# Nanobody substitutions against a Burkholderiaceae DUF995 domain-containing protein

Target sequence: MIGVLLLAGAALAQTSPANKPIESTHRAGPNGLEGWIESYPFEDGQSYPTTLVIAQGRYVIRRIKGDPFVWRWMFWENGKQVAYQTGSLHFNLWCVLVDIPSGRELAHHDCYRELADDAPAWVKSLQDAR

Starting nanobody, numbered sequentially along the chain: QVQLQESGGGLVQAGGSLRLSCAASGSISSFLEVGWYRQAPGKQRELVAHSVVGRPPNYADSVKGRFTISRDNAKNTVYLQMNSLKPEDTAVYYCNAHKVNPDADVYEYWGQGTQVTVSS

Backbone model:
């Protein structure tokens, strides 16, 4: 009851959303899809790319959080899938493939080291994206 | 335009300490990732320490427990505290940093390097 006026959360930094994210350029995809990156502020006062957003029509249908960041990304398989890079540029860069309808991870691949000639096509394409 | 400048290198006896500084000049005060690399003559450049915003720092096994990376974001400066130095730590030390824009474009910067020489 009293907790209803709780604005307790409202007076603290945990009121959500505390800040609007900075959006990358939105990129159109097949079948009315679009995607963009959201950057959120960190303790140093700067915003960093942490979230890949996929929308169709007016609806956000996927929000994919990086670990901790999202870098290159692209639609794959005519918009059934999205591929993205995550991790650290120095040490642990991973390529991840996600099924858009289900949100499930379909595959991941080490993208920090030089790719083998027989690396999957989606990995090679992602490394050249952008 | 951002430039990185290392300082604090020099000659030190084994067991000694040095603190390296990497100052950024330019328009922005913070970096996504910063790191220290080193290169000894005839060897490949290797990562020594790195700091990623929002994460604990990471170190090469050969320096764990002896070296500490830290940041002073107000001064746009990254430090490498090097304790219990060994002759094997002799190298040119380079500062490296990355910045990112809202489109997730990454900009990489390197310093010119500072020599550290550890005598036995």
């Amino acid at each position: 009851m009293i907790g209803v006026l709780l604005l307790a959360g409202a007076a603290l930094a945990q009121t959500s959303p505390a800040n609007k994210p900075i959006e990358s350029t939105h990129r159109a995809g097949p079948n009315g899809l679009e995607g963009w990156i959201e950057s959120y502020p960190f303790e140093d006062g700067q915003s960093y790319p942490t979230t890949l957003v996929i929308a169709q029509g007016r609806y956000v249908i996927r929000r994919i959080k990086g670990d901790p960041f999202v870098w290159r990304w692209m639609f794959w398989e005519n918009g059934k899938q999205v591929a993205y890079q995550t991790g650290s540029l120095h040490f642990n860069l991973w390529c991840v493939l996600v099924d858009i309808p289900s949100g499930r991870e379909l595959a991941h691949h080490d993208c920090y080291r030089e790719l083998a000639d027989d690396a999957p096509a989606w990995v090679k394409s992602l490394q050249d994206a952008r | 335009q951002v430039q990185l400048q290392e300082s604090g290198g020099g000659l030190v006896q084994a067991g000694g300490s040095l603190r390296l500084s990497c100052a950024a000049s330019g328009s922005i005060s913070s970096f996504l990732e910063v790191g220290w690399y080193r290169q000894a003559p005839g060897k490949q450049r290797e990562l020594v320490a790195h700091s990623v915003v929002g994460r604990p720092p990471n170190y090469a096994d050969s320096v764990k427990g002896r070296f500490t990376i830290s940041r002073d974001n107000a001064k746009n400066t990254v430090y490498l505290q090097m304790n219990s130095l060994k002759p094997e730590d002799t190298a040119v030390y380079y500062c490296n940093a990355h910045k990112v824009n809202p489109d997730a474009d990454v900009y990489e910067y390197w310093g010119q390097g500072t020599q550290v020489t550890v005598s036995s």

All structures and binding effects here were computed, not measured.

## Round 1: V53T and N96D

With V53T and N96D, the nanobody was predicted to bind less readily. Its Val53 had rested against target Phe42, Tyr48 and Phe69, while Asn96 hydrogen-bonded to target His90. Added polarity beside those rings or the new charge could have hurt, but the variant could not be placed reliably. The parent stayed.

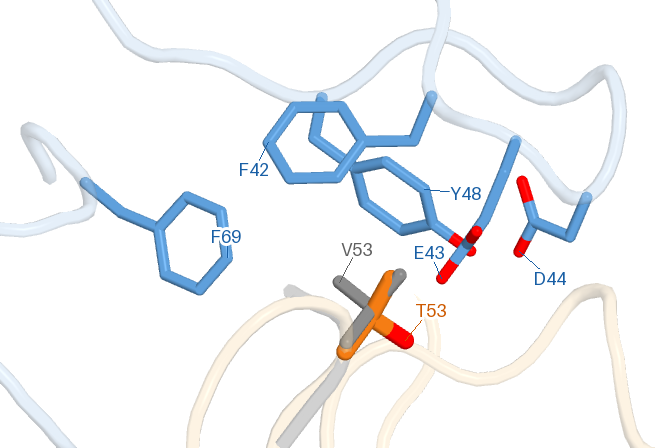
V53T near target Phe42, Tyr48 and Phe69, with the old side chain gray, the new one orange and target residues blue. Only one of the repeated predictions is pictured each time, with dashes for its possible hydrogen bonds; some don't hold up in repeat predictions, and the text doesn't count them.

## Round 2: V34T and V52Y

In the calculations, V34T with V52Y weakened binding, and both were dropped. Binder Val34 had no consistent target contact, whereas Val52 lay against target Phe69. Tyrosine may have been too bulky there, though no dependable pose emerged to show it.

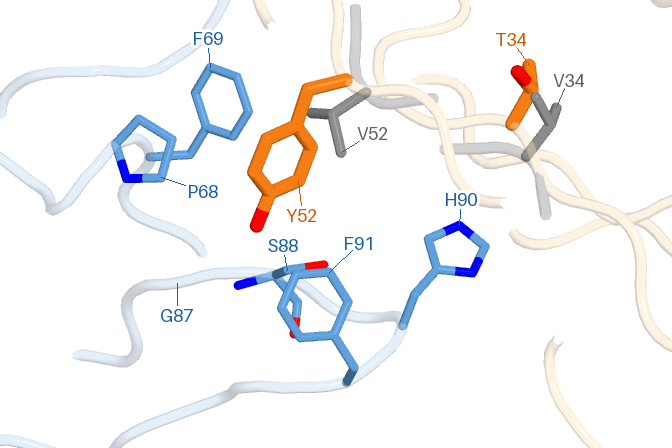
V52Y and V34T near target Pro68, Phe69 and His90.

## Round 3: F31L and E33Y

Once F31L and E33Y were introduced, predicted binding became far weaker. Binder Phe31 had only grazed target Tyr48, but Glu33 had hydrogen-bonded to target Ser88, His90 and the backbone of Leu89 and His90. Losing that carboxylate was the likelier cause, although the variant's pose was uncertain. Neither was kept.

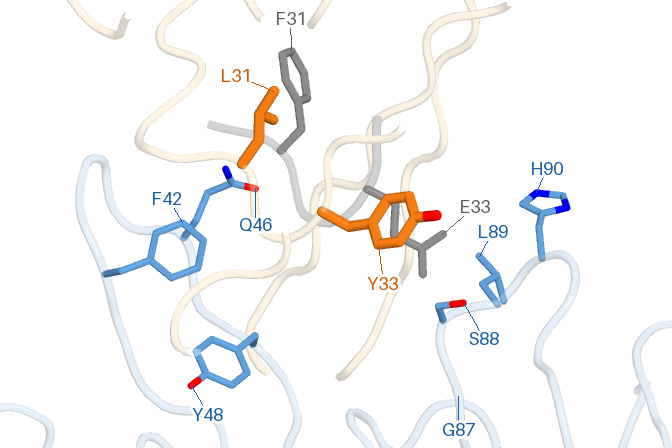
E33Y and F31L near target Tyr48, Ser88, Leu89 and His90.

## Round 4: S30R and A104V

Carrying S30R and A104V, the nanobody was expected to bind more readily and became the parent. In CDR1, Ser30 had skimmed target Gln46 and Tyr48; the longer arginine settled against Asp44 and Gln46. In CDR3, valine kept alanine's contacts with target Pro49 and Trp71 and reached Ile37, plausibly filling that hydrophobic patch better. Binder Glu33 lost its hydrogen bond to the target's His90 side chain, and Asp103 its contact with Ser24.

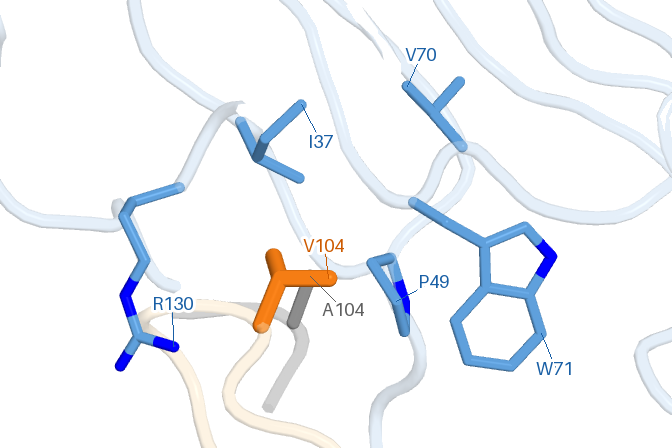
A104V near target Ile37, Pro49 and Trp71.

## Round 5: L32I

The model predicted that L32I strengthened binding, so it was carried forward. Both side chains of this CDR1 position nestled against target Tyr48, Phe69 and Trp71. Isoleucine's earlier branching might have suited the rings better, but the contacts did not explain the gain.

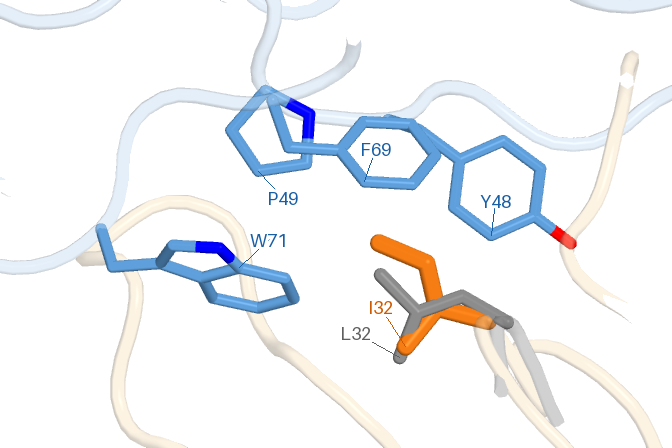
L32I near target Tyr48, Phe69 and Trp71.

## Round 6: V34M and H98V

With V34M and H98V in place, the nanobody became a tighter binder in the model, and both joined the parent. Met34 made no lasting target contact, and Val98 only brushed target Leu89 and His90, where histidine had sat firmly. Binder Glu108 gained a hydrogen bond to His90, while Glu33 eased away from that side chain. This rearrangement may have helped, but neither substitution could be credited alone.

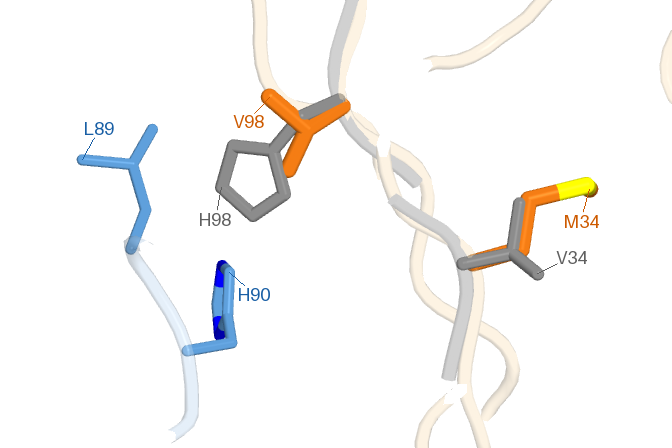
H98V and V34M near target Leu89 and His90.

## Round 7: R30S and E108D

The R30S and E108D variant was predicted to bind about as before, so the parent stood. Serine gave up Arg30's hydrogen bonds with target Asp44 and Gln46, while Asp108 kept the bond to target His90 and lay against it. Binder Tyr37 lost His90 and Glu33 its bond to target Ser88, but Val53 regained Phe69. Arg30 seemed dispensable, unless Asp108 compensated.

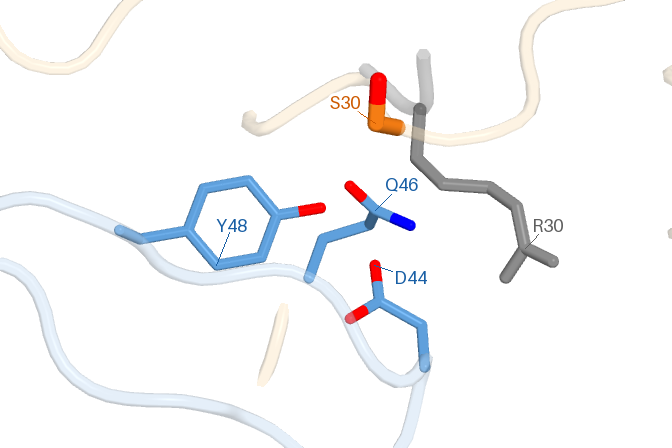
R30S near target Asp44, Gln46 and Tyr48.

## Round 8: D105P

In the calculations, D105P weakened binding greatly and was discarded. Asp105 in CDR3 had formed a salt bridge with target Arg130; proline held no stable contact. Neighbouring contacts shifted too, with binder Pro102 moving from target Ile22 to Ser24 and Val104 leaving Ile37. Both the lost charge and proline's backbone constraint probably mattered.

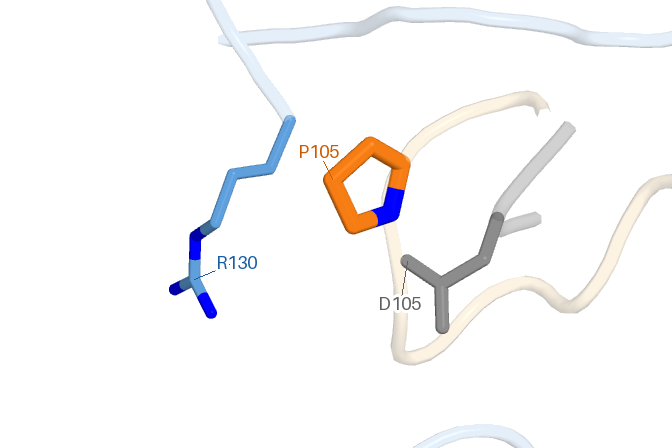
D105P near target Arg130.

## Round 9: R30K and V104L

Once R30K and V104L were introduced, predicted binding became weaker, and the parent was retained. Lys30 still touched target Asp44 and Gln46, without the hydrogen bonds. Leu104 met the same target residues as valine (Ile37, Pro49 and Trp71), but binder Asp105 lost its salt bridge to Arg130. The larger leucine may have nudged the loop.

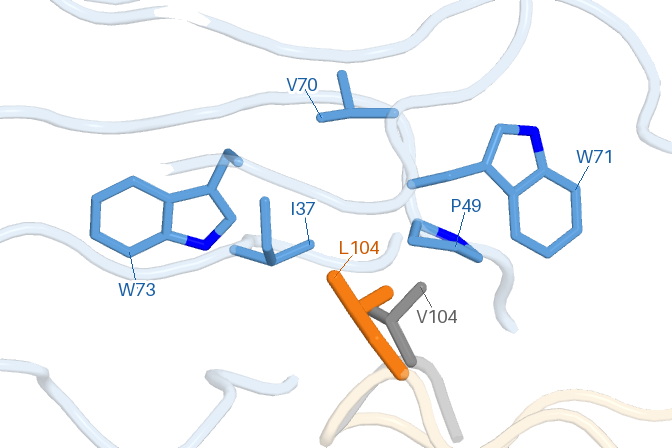
V104L near target Ile37, Pro49 and Trp71.

## Round 10: G54P and N58V

With G54P and N58V, the nanobody was expected to bind much less readily, and neither was kept. In CDR2, Gly54's backbone had hydrogen-bonded to target Glu43. Proline, which has no amide hydrogen, lost that bond and leaned on Phe42 instead. Val58 preserved asparagine's contact with target Phe91, while binder Glu33 lost its bond to the His90 backbone. Proline was the stronger suspect, though not tested alone.

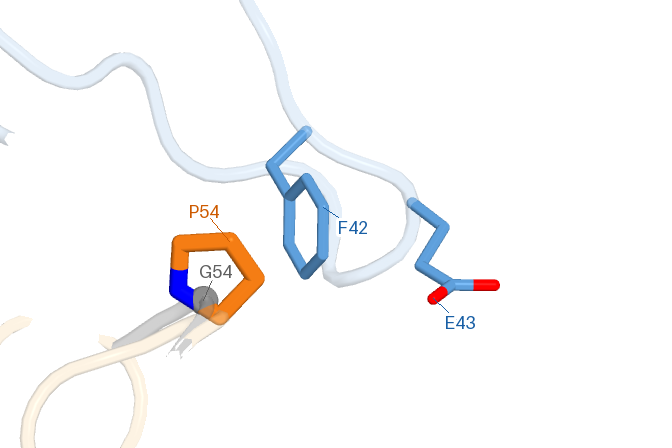
G54P near target Phe42 and Glu43.

## Round 11: R30S and V104A

The model predicted that R30S with V104A weakened binding sharply, so the parent stayed. Ser30 only skimmed target Gln46 and Tyr48, and Ala104 lost Pro49 and Trp71, hardly reaching Ile37. Since R30S had been tolerated in round 7, albeit alongside E108D, shrinking Val104 probably accounted for much of the drop.

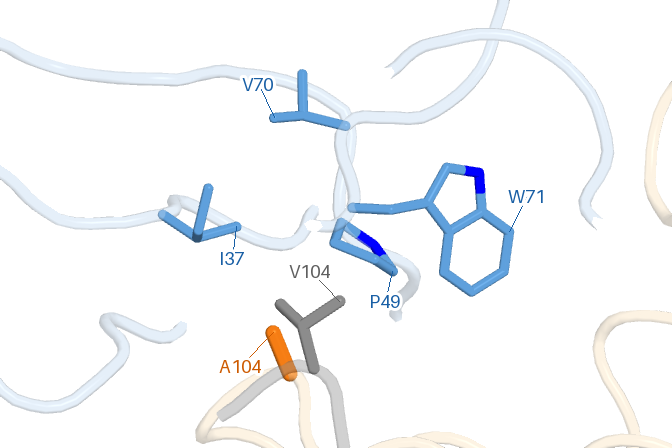
V104A near target Ile37, Pro49 and Trp71.

## Round 12: S29T and H50T

After S29T and H50T, the modelled nanobody was neither a tighter nor a weaker binder, and the parent stood. Binder position 29 grazed target Gln46 either way. Thr50 loosened histidine's contacts with target His90 and Phe91, and framework Leu47 also lost Phe91. Close packing there apparently contributed little.

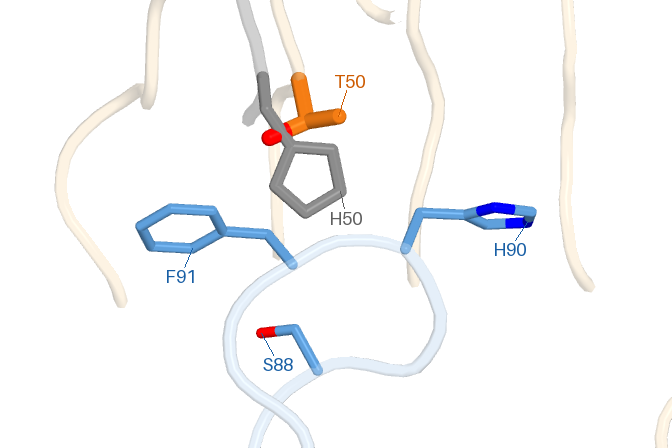
H50T near target Ser88, His90 and Phe91.

## Round 13: V100L and D105W

Carrying V100L and D105W, the nanobody was predicted to bind far less readily, and both were dropped. Leu100 kept valine's contacts with target Pro49 and Trp71, though binder Val104 lost Pro49. Trp105 traded the salt bridge with target Arg130 for contact with Trp71 and Arg72. Together with D105P, this suggested that the charge mattered, although crowding by Leu100 remained possible.

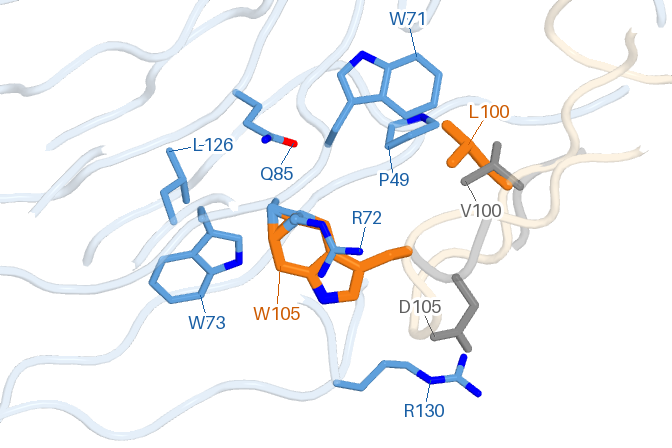
V100L and D105W near target Pro49, Trp71, Arg72 and Arg130.

## Round 14: V100A

In the calculations, V100A weakened binding and was not kept. Val100 in CDR3 had covered target Pro49 and Trp71, whereas alanine scarcely reached Trp71. The two missing methyl groups likely left that hydrophobic surface underfilled.

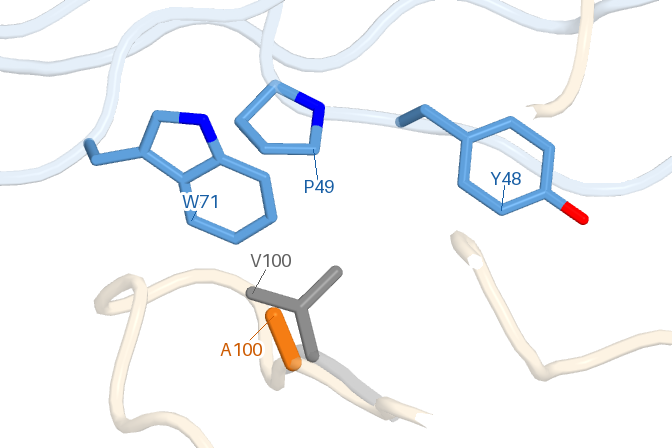
V100A near target Pro49 and Trp71.

## Round 15: V98L

Once V98L was introduced, predicted binding stayed about the same, as did the parent. Leucine sat more snugly than valine against target Leu89 and His90, and binder His50 gained a hydrogen bond to Ser88. The extra contact brought no evident benefit.

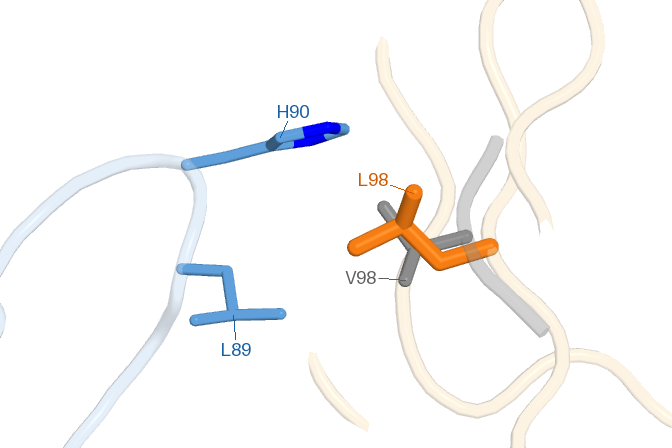
V98L near target Leu89 and His90.

## The best design

The round 6 design, carrying S30R, L32I, V34M, H98V and A104V, was predicted to bind far better than the starting nanobody, with a confidently modelled interface.

Final sequence: QVQLQESGGGLVQAGGSLRLSCAASGSISRFIEMGWYRQAPGKQRELVAHSVVGRPPNYADSVKGRFTISRDNAKNTVYLQMNSLKPEDTAVYYCNAVKVNPDVDVYEYWGQGTQVTVSS

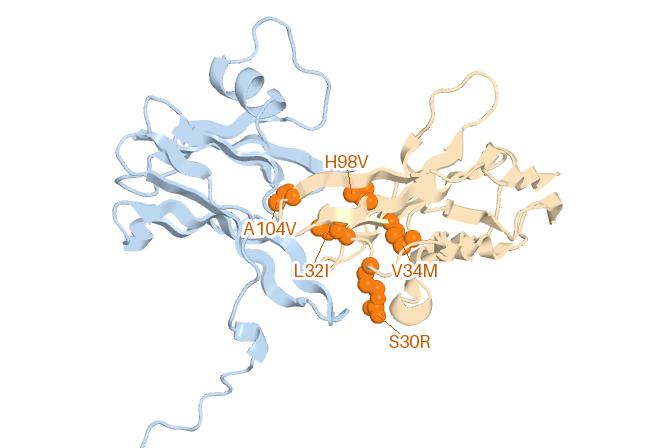
The whole final complex, with the target pale blue, the binder pale orange and side chains that differ from the start as orange spheres.

## What this target wants

The predictions favored compact, branched hydrophobic side chains around target Trp71: binder Ile32 against Tyr48 and Phe69, Val100 against Pro49, and Val104 against Ile37 and Pro49. Variants with alanine or leucine at 100 or 104 fared worse, though only V100A was isolated.

They also favored keeping binder Asp105 opposite target Arg130. Paired substitutions pointed less firmly to Glu33 along target Ser88 to His90, Gly54 beside Glu43, Asn96 at His90, and valines at 52 and 53 against the aromatic patch. Binder positions 29, 30, 50, 98 and 108 appeared more forgiving. The changes to avoid, on these predictions, were proline at 54 or 105 and bulky aromatics in place of the acidic residues at 33 and 105.